An arginine stands where the charged and oily parts of this binding site meet, its long side chain offering both a positive tip and a greasy stem. It belongs to our target, a bacterial DNA-binding transcriptional regulator of the ArsR family. None of the binders here has been made or tested, so all structures and binding effects are predictions.

The target sequence: MSLTHVFKALGDDTRRQILKLLRARDLTAGEIAAHFAVSWPTISHHLNVLKQAQLVQDYRRGQNIYYTLNTTVFQEVVAWAMDFAAGAVNVERPATGNGEKGSERSERPWQRTPQVKPTTFPGEV

The starting minibinder, 71 residues long: SEELRRIIAAARVALRILEDLHDIEAGLIRREARRGRDVREDYRRLREFRRDIDDARRQLRRLERIAAAQQ

The predicted pose of the binder on its target:
Amino acid sequence: MSLTHVFKALGDDTRRQILKLLRARDLTAGEIAAHFAVSWPTISHHLNVLKQAQLVQDYRRGQNIYYTLNTTVFQEVVAWAMDFAAGAVNVERPATGNGEKGSERSERPWQRTPQVKPTTFPGEV
Amino acid sequence: SEELRRIIAAARVALRILEDLHDIEAGLIRREARRGRDVREDYRRLREFRRDIDDARRQLRRLERIAAAQQ
Repeated sequence: MSLTHVFKALGDDTRRQILKLLRARDLTAGEIAAHFAVSWPTISHHLNVLKQAQLVQDYRRGQNIYYTLNTTVFQEVVAWAMDFAAGAVNVERPATGNGEKGSERSERPWQRTPQVKPTTFPGEV
Repeated sequence: SEELRRIIAAARVALRILEDLHDIEAGLIRREARRGRDVREDYRRLREFRRDIDDARRQLRRLERIAAAQQ
């Protein structure tokens, strides 16, 4: 699974809303489609993109196919996002290094948007 | 300027993704708690994530005001 596939999957608002629905319980494609004013082929496409990114998995129960969040992948994605957000703050401070000059008393490290991107997602091994 | 507008547009998309990731992770942490797992560290990290997201949103609003003043 690559970070490129994850970003592509997360770039669409409908796909993010699908993931939010799956927080509560596993759903079939039909149940997912009922929450959106979009066609069945559109939902099927979104689910395929999410599966290719490994953000969801499917399984059969009875005659139905259910979709579930892939918690392992999500923990990795969220860890990356947390580091990304924190890295934007830390980039403003690395020049001072070891804190040998604790000159900044105010806690205002947030003047810049994040500019550093993580490399390959850690799960490649 | 056009460059500032592009930066703002990209930042808006990034913030929406981060917000949604935060909400999904909160749900997953609740699932782990129901399974009896110790989630104290997970919630601490989630609160730090929320703070970083809120800081980024404040900066985006500042950029939006600057862009509006340049109209």

The binder's first helix runs past that arginine, target R16, and on to a hydrophobic patch around target F74. Its second helix covers target A81, M82 and A85.

## Candidate 1: D20Q

Adding D20Q to the binder should make binding much weaker. D20, on the first helix, forms salt bridges with target R16 and K20. Glutamine cannot form either, and the variant has no reliable bound position. Those bridges probably outweigh any repulsion from nearby target D13.

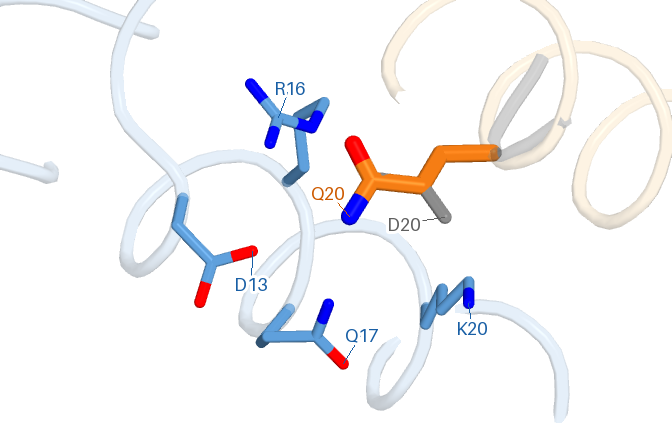
D20Q overlaid on the earlier pose, with the old side chain gray, the new one orange, and target D13, R16, Q17 and K20 blue. The close-ups each come from a single predicted structure, whose polar contacts are dashed; the text counts only contacts that most of the models share.

## Candidate 2: I24L, R45H, F49V, Q59I

This variant shows sharply reduced predicted binding. Binder I24 nestles among target L19, K20, R23 and F74, while binder R45 and F49 lean on target M82. Position 59 has no lasting partner. Reshaping both helices' packing may be why the binder fails to settle, but no single mutation can be blamed.

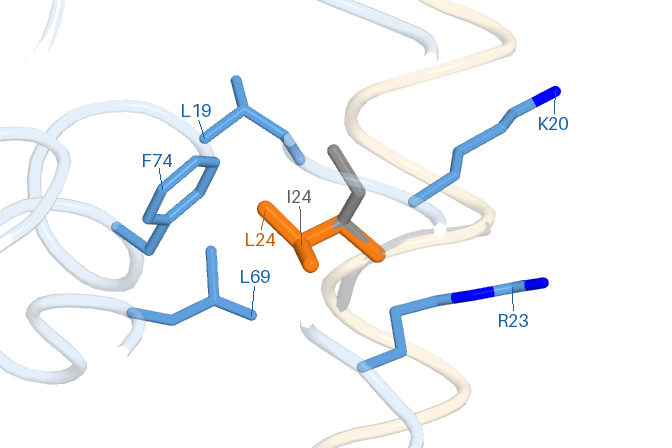
I24L overlaid on the earlier pose, among target L19, K20, R23 and F74.

## Candidate 3: E25T, R31Y, R45V

These changes are predicted to hurt binding. Binder E25 and R45 rest on target V78 and M82, and binder R31 hydrogen-bonds to the target backbone at L22 and R23. The variant's placement is uncertain. Threonine and valine may lack the reach, and tyrosine may not reproduce arginine's hydrogen bonds.

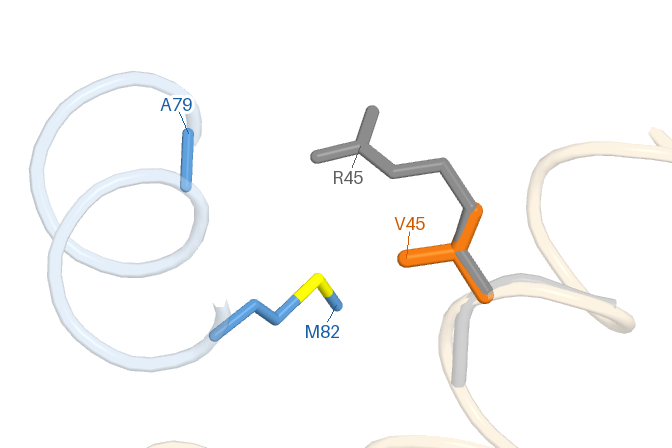
R45V overlaid on the earlier pose, beside target A79 and M82.

## Candidate 4: R45M

The R45M variant is expected to keep about the starting affinity. Methionine preserves this second-helix contact with target M82 and adds target W110, suggesting that a long side chain matters more here than a positive charge. The starting design stays.

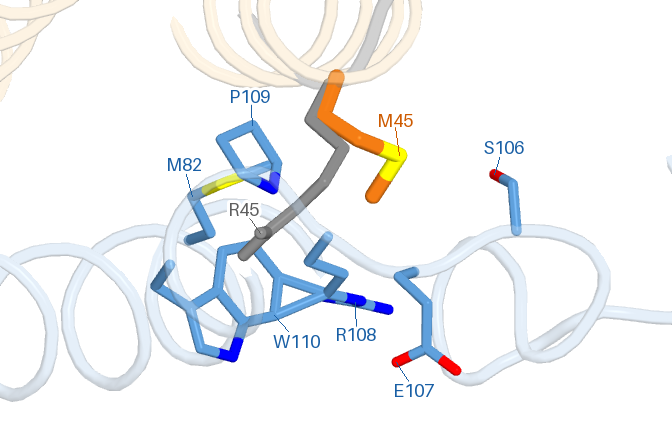
R45M near target M82 and W110, with the old binder overlaid on the new pose.

## Candidate 5: I17E

Introducing I17E should weaken binding greatly. Binder I17 lies against target L10 and R16, and with glutamate no dependable complex emerges. An acid might seem a good partner for the arginine, but placing a charge against the leucine probably costs too much.

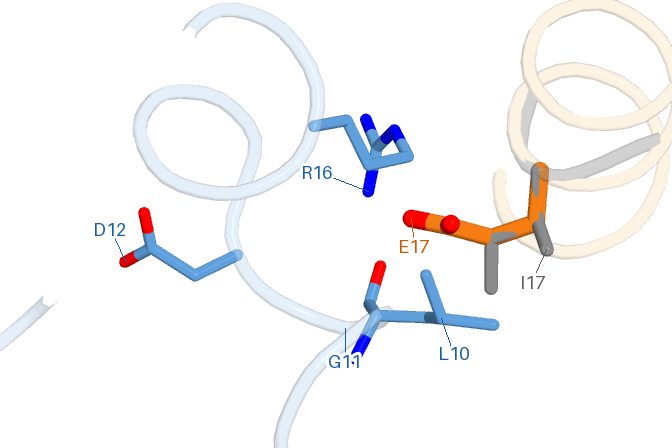
I17E overlaid on the earlier pose, near target L10, D12 and R16.

## Candidate 6: Q59E

The Q59E variant shows essentially unchanged binding in the prediction. Neither glutamine nor glutamate holds a contact from this spot late in the second helix, and the mutation is left behind.

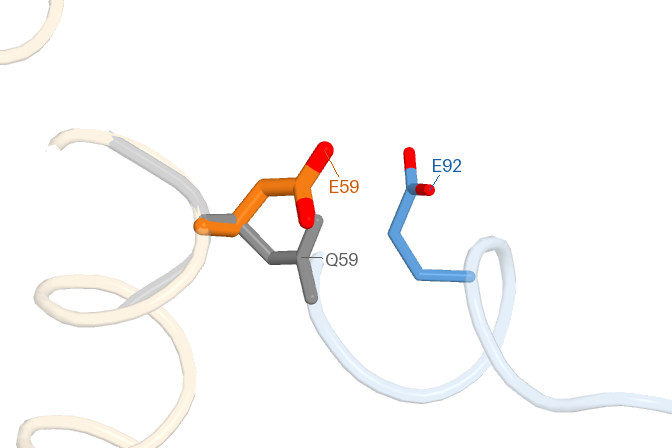
Q59E near target E92, with the old binder overlaid on the new pose.

## Candidate 7: R16E

The R16E change is predicted to help binding. The binder's R16 pairs with target D13 but also sits close to the target's own R16, positive against positive. Glutamate gives up the first pairing and forms a salt bridge with that arginine. Turning repulsion into attraction likely explains the gain, and this becomes the best design so far.

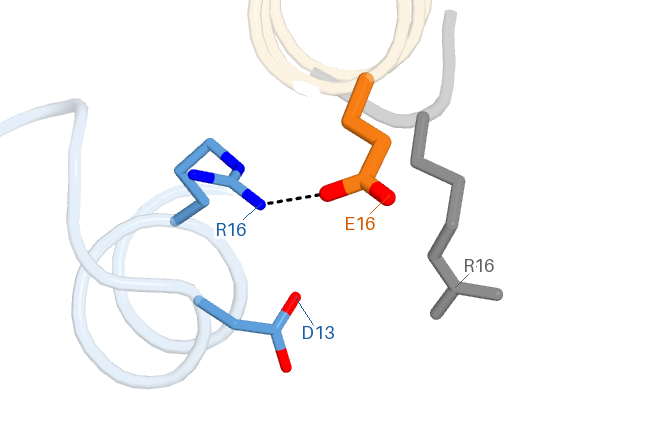
Binder mutation R16E beside target D13 and R16.

## Candidate 8: D55E

The D55E variant should roughly match the affinity of the best design so far. Both acids touch target V89 from the second helix, and the longer glutamate adds a salt bridge to target R93. Such bridges often earn little when water competes for them, which may apply here. D55 stays.

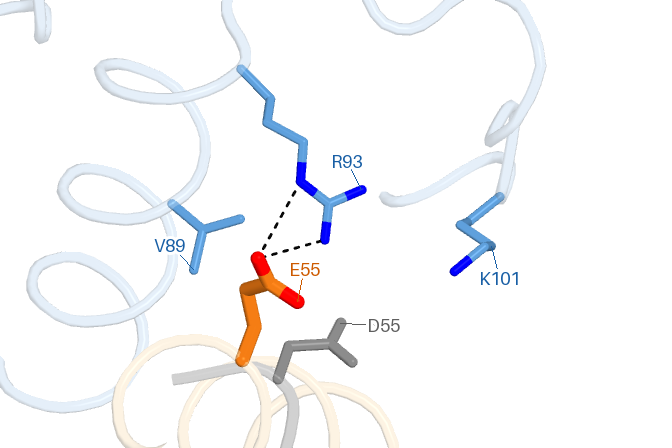
D55E with target V89, R93 and K101.

## Candidate 9: I7T, E25L, D52L

Adding these three mutations should make binding tighter. Binder L25 keeps the contact with target V78 and adds W110. Position 52 stays on target A86 while trading A85 for M82, and position 7 remains off the interface. The binder shifts, bringing its E48 onto target M82 and its F49 onto target V78.

Replacing acids with leucines plausibly suits this oily surface, though their contributions cannot be separated. All three mutations carry forward.

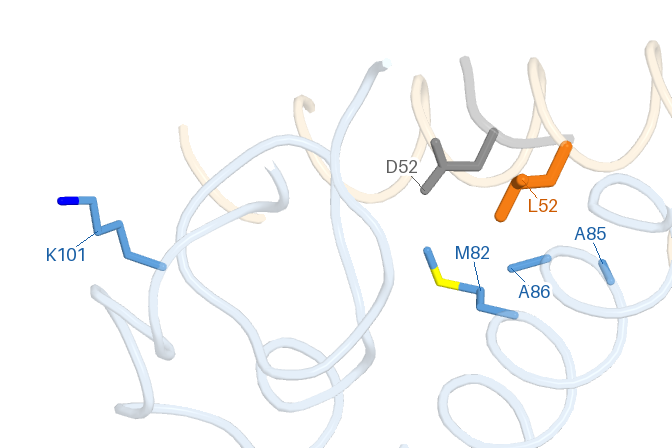
D52L with target M82, A85 and A86.

## Candidate 10: L21W, D23W, L25M

This variant shows far poorer computed binding. Binder L21 fits against target L10, F74 and V77, binder D23 pairs with target K20, and binder L25 meets target V78 and W110. Afterward, no convincing arrangement appears. One tryptophan may overfill the hydrophobic patch, while the other removes a charge partner.

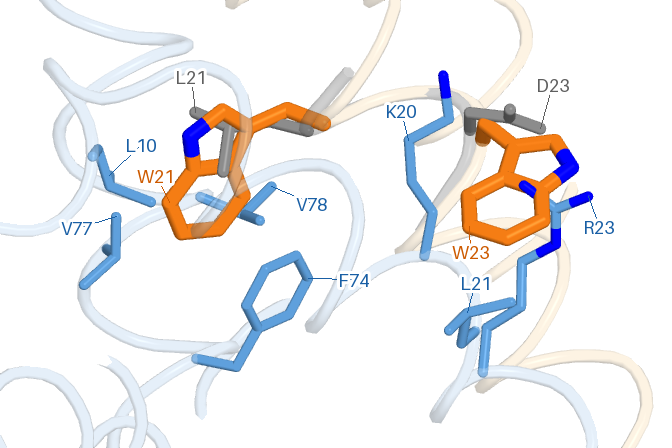
L21W and D23W overlaid on the earlier pose, near target L10, K20, R23, F74 and V77.

## Candidate 11: D42E

The D42E change is predicted to be about neutral for binding. D42, on the binder's second helix, only grazes target W110, and glutamate finds no regular partner. Little seems to be at stake, and D42 stays.

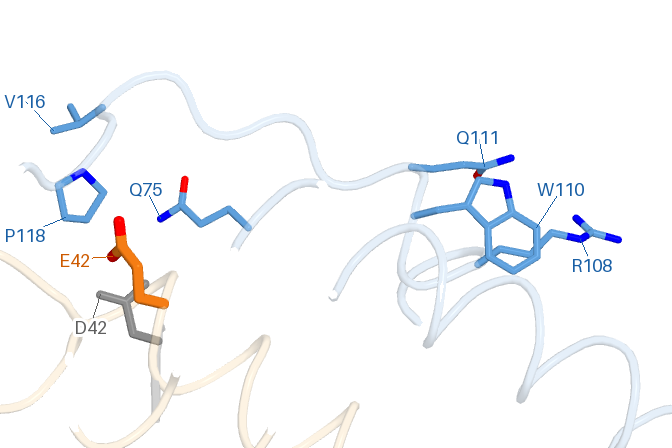
D42E near target R108, W110 and Q111.

## Candidate 12: E41D, R45W, L52I

This variant is expected to lose much of its affinity. Binder R45 touches target W110 and R112, whereas tryptophan spreads across target V78, A79, M82 and W110. Position 52 swaps target A86 for A85, position 41 stays marginal, and binder F49 loses target A81. With so much new packing, the contacts do not readily explain the drop.

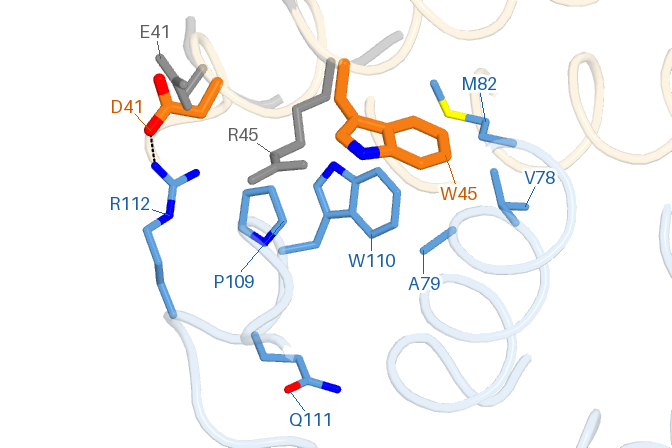
R45W and E41D with target V78, A79, M82, P109 and W110.

## Candidate 13: I17W, R34P, F49Y

Together, these mutations should make binding far weaker. Binder W17 reaches beyond target R16 to F7, L10 and G11, binder Y49 lacks phenylalanine's contact with target A81, and position 34 loses a faint touch on target A24. The whole binder shifts. Added bulk may displace it, and proline may disrupt its first helix.

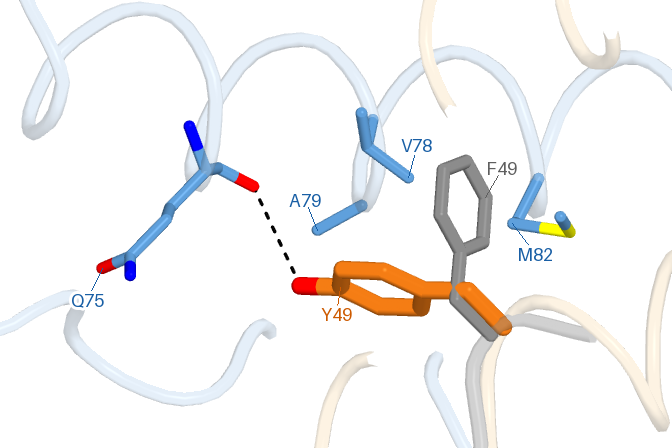
F49Y near target V78 and M82, with the old binder overlaid on the new pose.

## Candidate 14: A56N

The A56N variant shows improved predicted binding. Alanine at this second-helix position just brushes target V89, while asparagine hydrogen-bonds to the backbone of target A85. The binder moves, its R31 gaining target A24 and its F49 losing target A81. The new hydrogen bond is the likeliest benefit, and A56N joins the best design so far.

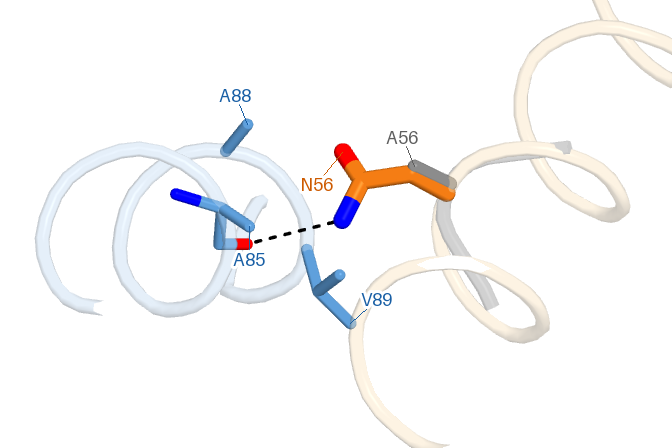
A56N with target A85, A88 and V89.

## Candidate 15: L18M, R45I, E48I, N56M

These changes are predicted to hurt binding badly. Binder M56 cannot make asparagine's hydrogen bond, binder M18 leaves target A81, and both isoleucines largely withdraw from target M82. The repositioned binder picks up target R108, W110 and Q111, apparently too little to compensate.

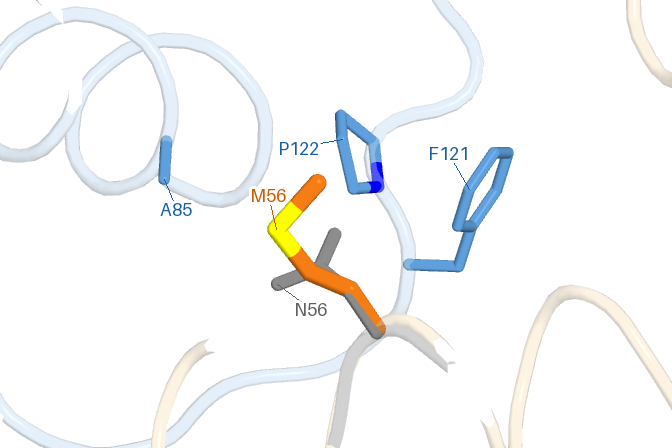
N56M near target A85, F121 and P122, with the old binder overlaid on the new pose.

## Candidate 16: L21E

The L21E variant is expected to suffer a large loss of affinity. The binder's leucine sits among target L10, F74 and V77, none of which can offset a charge. Burying glutamate there is probably costly, and the variant cannot be placed with confidence.

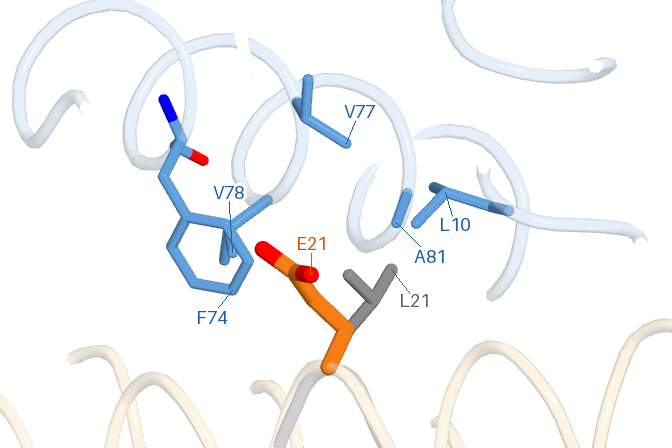
L21E overlaid on the earlier pose, among target L10, F74 and V77.

## Candidate 17: L21I, R31F, Q59F

Adding this trio should weaken binding severely, and it leaves the binder's position unresolved. Phenylalanine cannot replace binder R31's hydrogen bond to the target L22 backbone or its salt bridge with target D26. Isoleucine, branching closer to the backbone, may also fit target L10, F74 and V77 less well. Position 59 has no stable contact to lose.

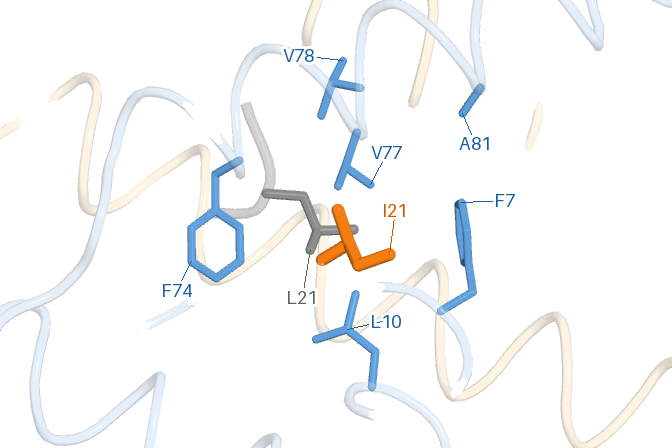
L21I with target L10, F74, V77 and V78.

## Candidate 18: L18Y, L25E, L28I, Q59I

This variant is predicted to gain affinity. Binder Y18 extends from target A81 to A85, and binder I28 adds target T71 to L69 and F74. The restored E25 rests on target V78, which leucine had come to touch only lightly. Binder I59 reaches target V89 and E92, where glutamine held nothing.

The pose shifts too, bringing binder E48 and L52 against target W110. Broader packing probably helps, but the credit belongs to the group, and all four are kept.

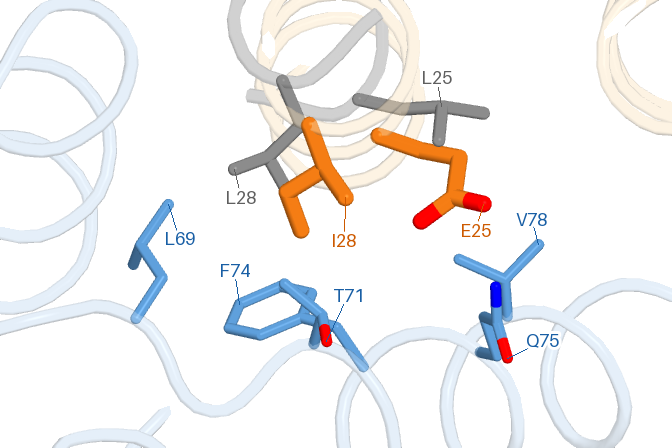
L28I and L25E with target L69, T71, F74 and V78.

## What this target wants

Candidate 18 is the best design overall, with far better predicted binding than the start and a confidently modelled interface. It carries I7T, R16E, L18Y, L28I, D52L, A56N and Q59I.

Its sequence: SEELRRTIAAARVALEIYEDLHDIEAGIIRREARRGRDVREDYRRLREFRRLIDDNRRILRRLERIAAAQQ

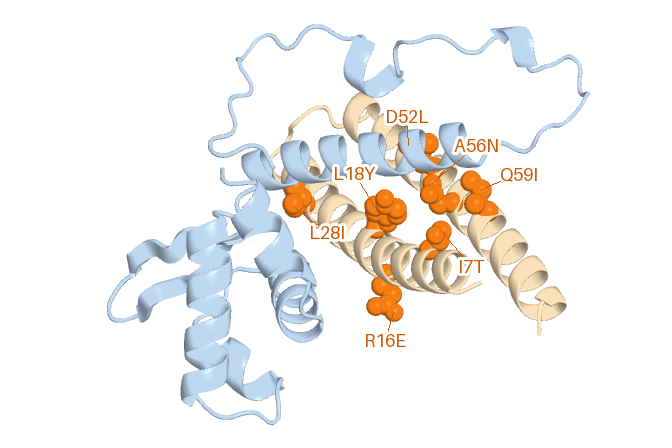
The final complex, with the target pale blue, the binder pale orange, and side chains that differ from the start as orange spheres.

On the binder's first helix, the predictions favor acids at 16 and 20, facing the target's positive R16 and K20 patch. Beside them they favor medium-sized aliphatic side chains at 17, 21, 24 and 28, covering target L10, L19, L69, F74, V77 and the stem of R16. Arginine at 31 supplies polar contacts to the target's L22 backbone and D26, though it is only ever replaced alongside other mutations.

On the second helix, they favor a long side chain at 45, hydrophobic F49 and L52 around target M82, and asparagine at 56 to bond with the target backbone. Binder Y18 and I59 widen the contact surface, with support only as part of a group.

The clearest things to avoid are neutralizing binder D20 and putting an acid at 17 or 21. Combinations that introduce tryptophan also fare poorly, and an extra contact, as with R45M or D55E, need not improve predicted binding.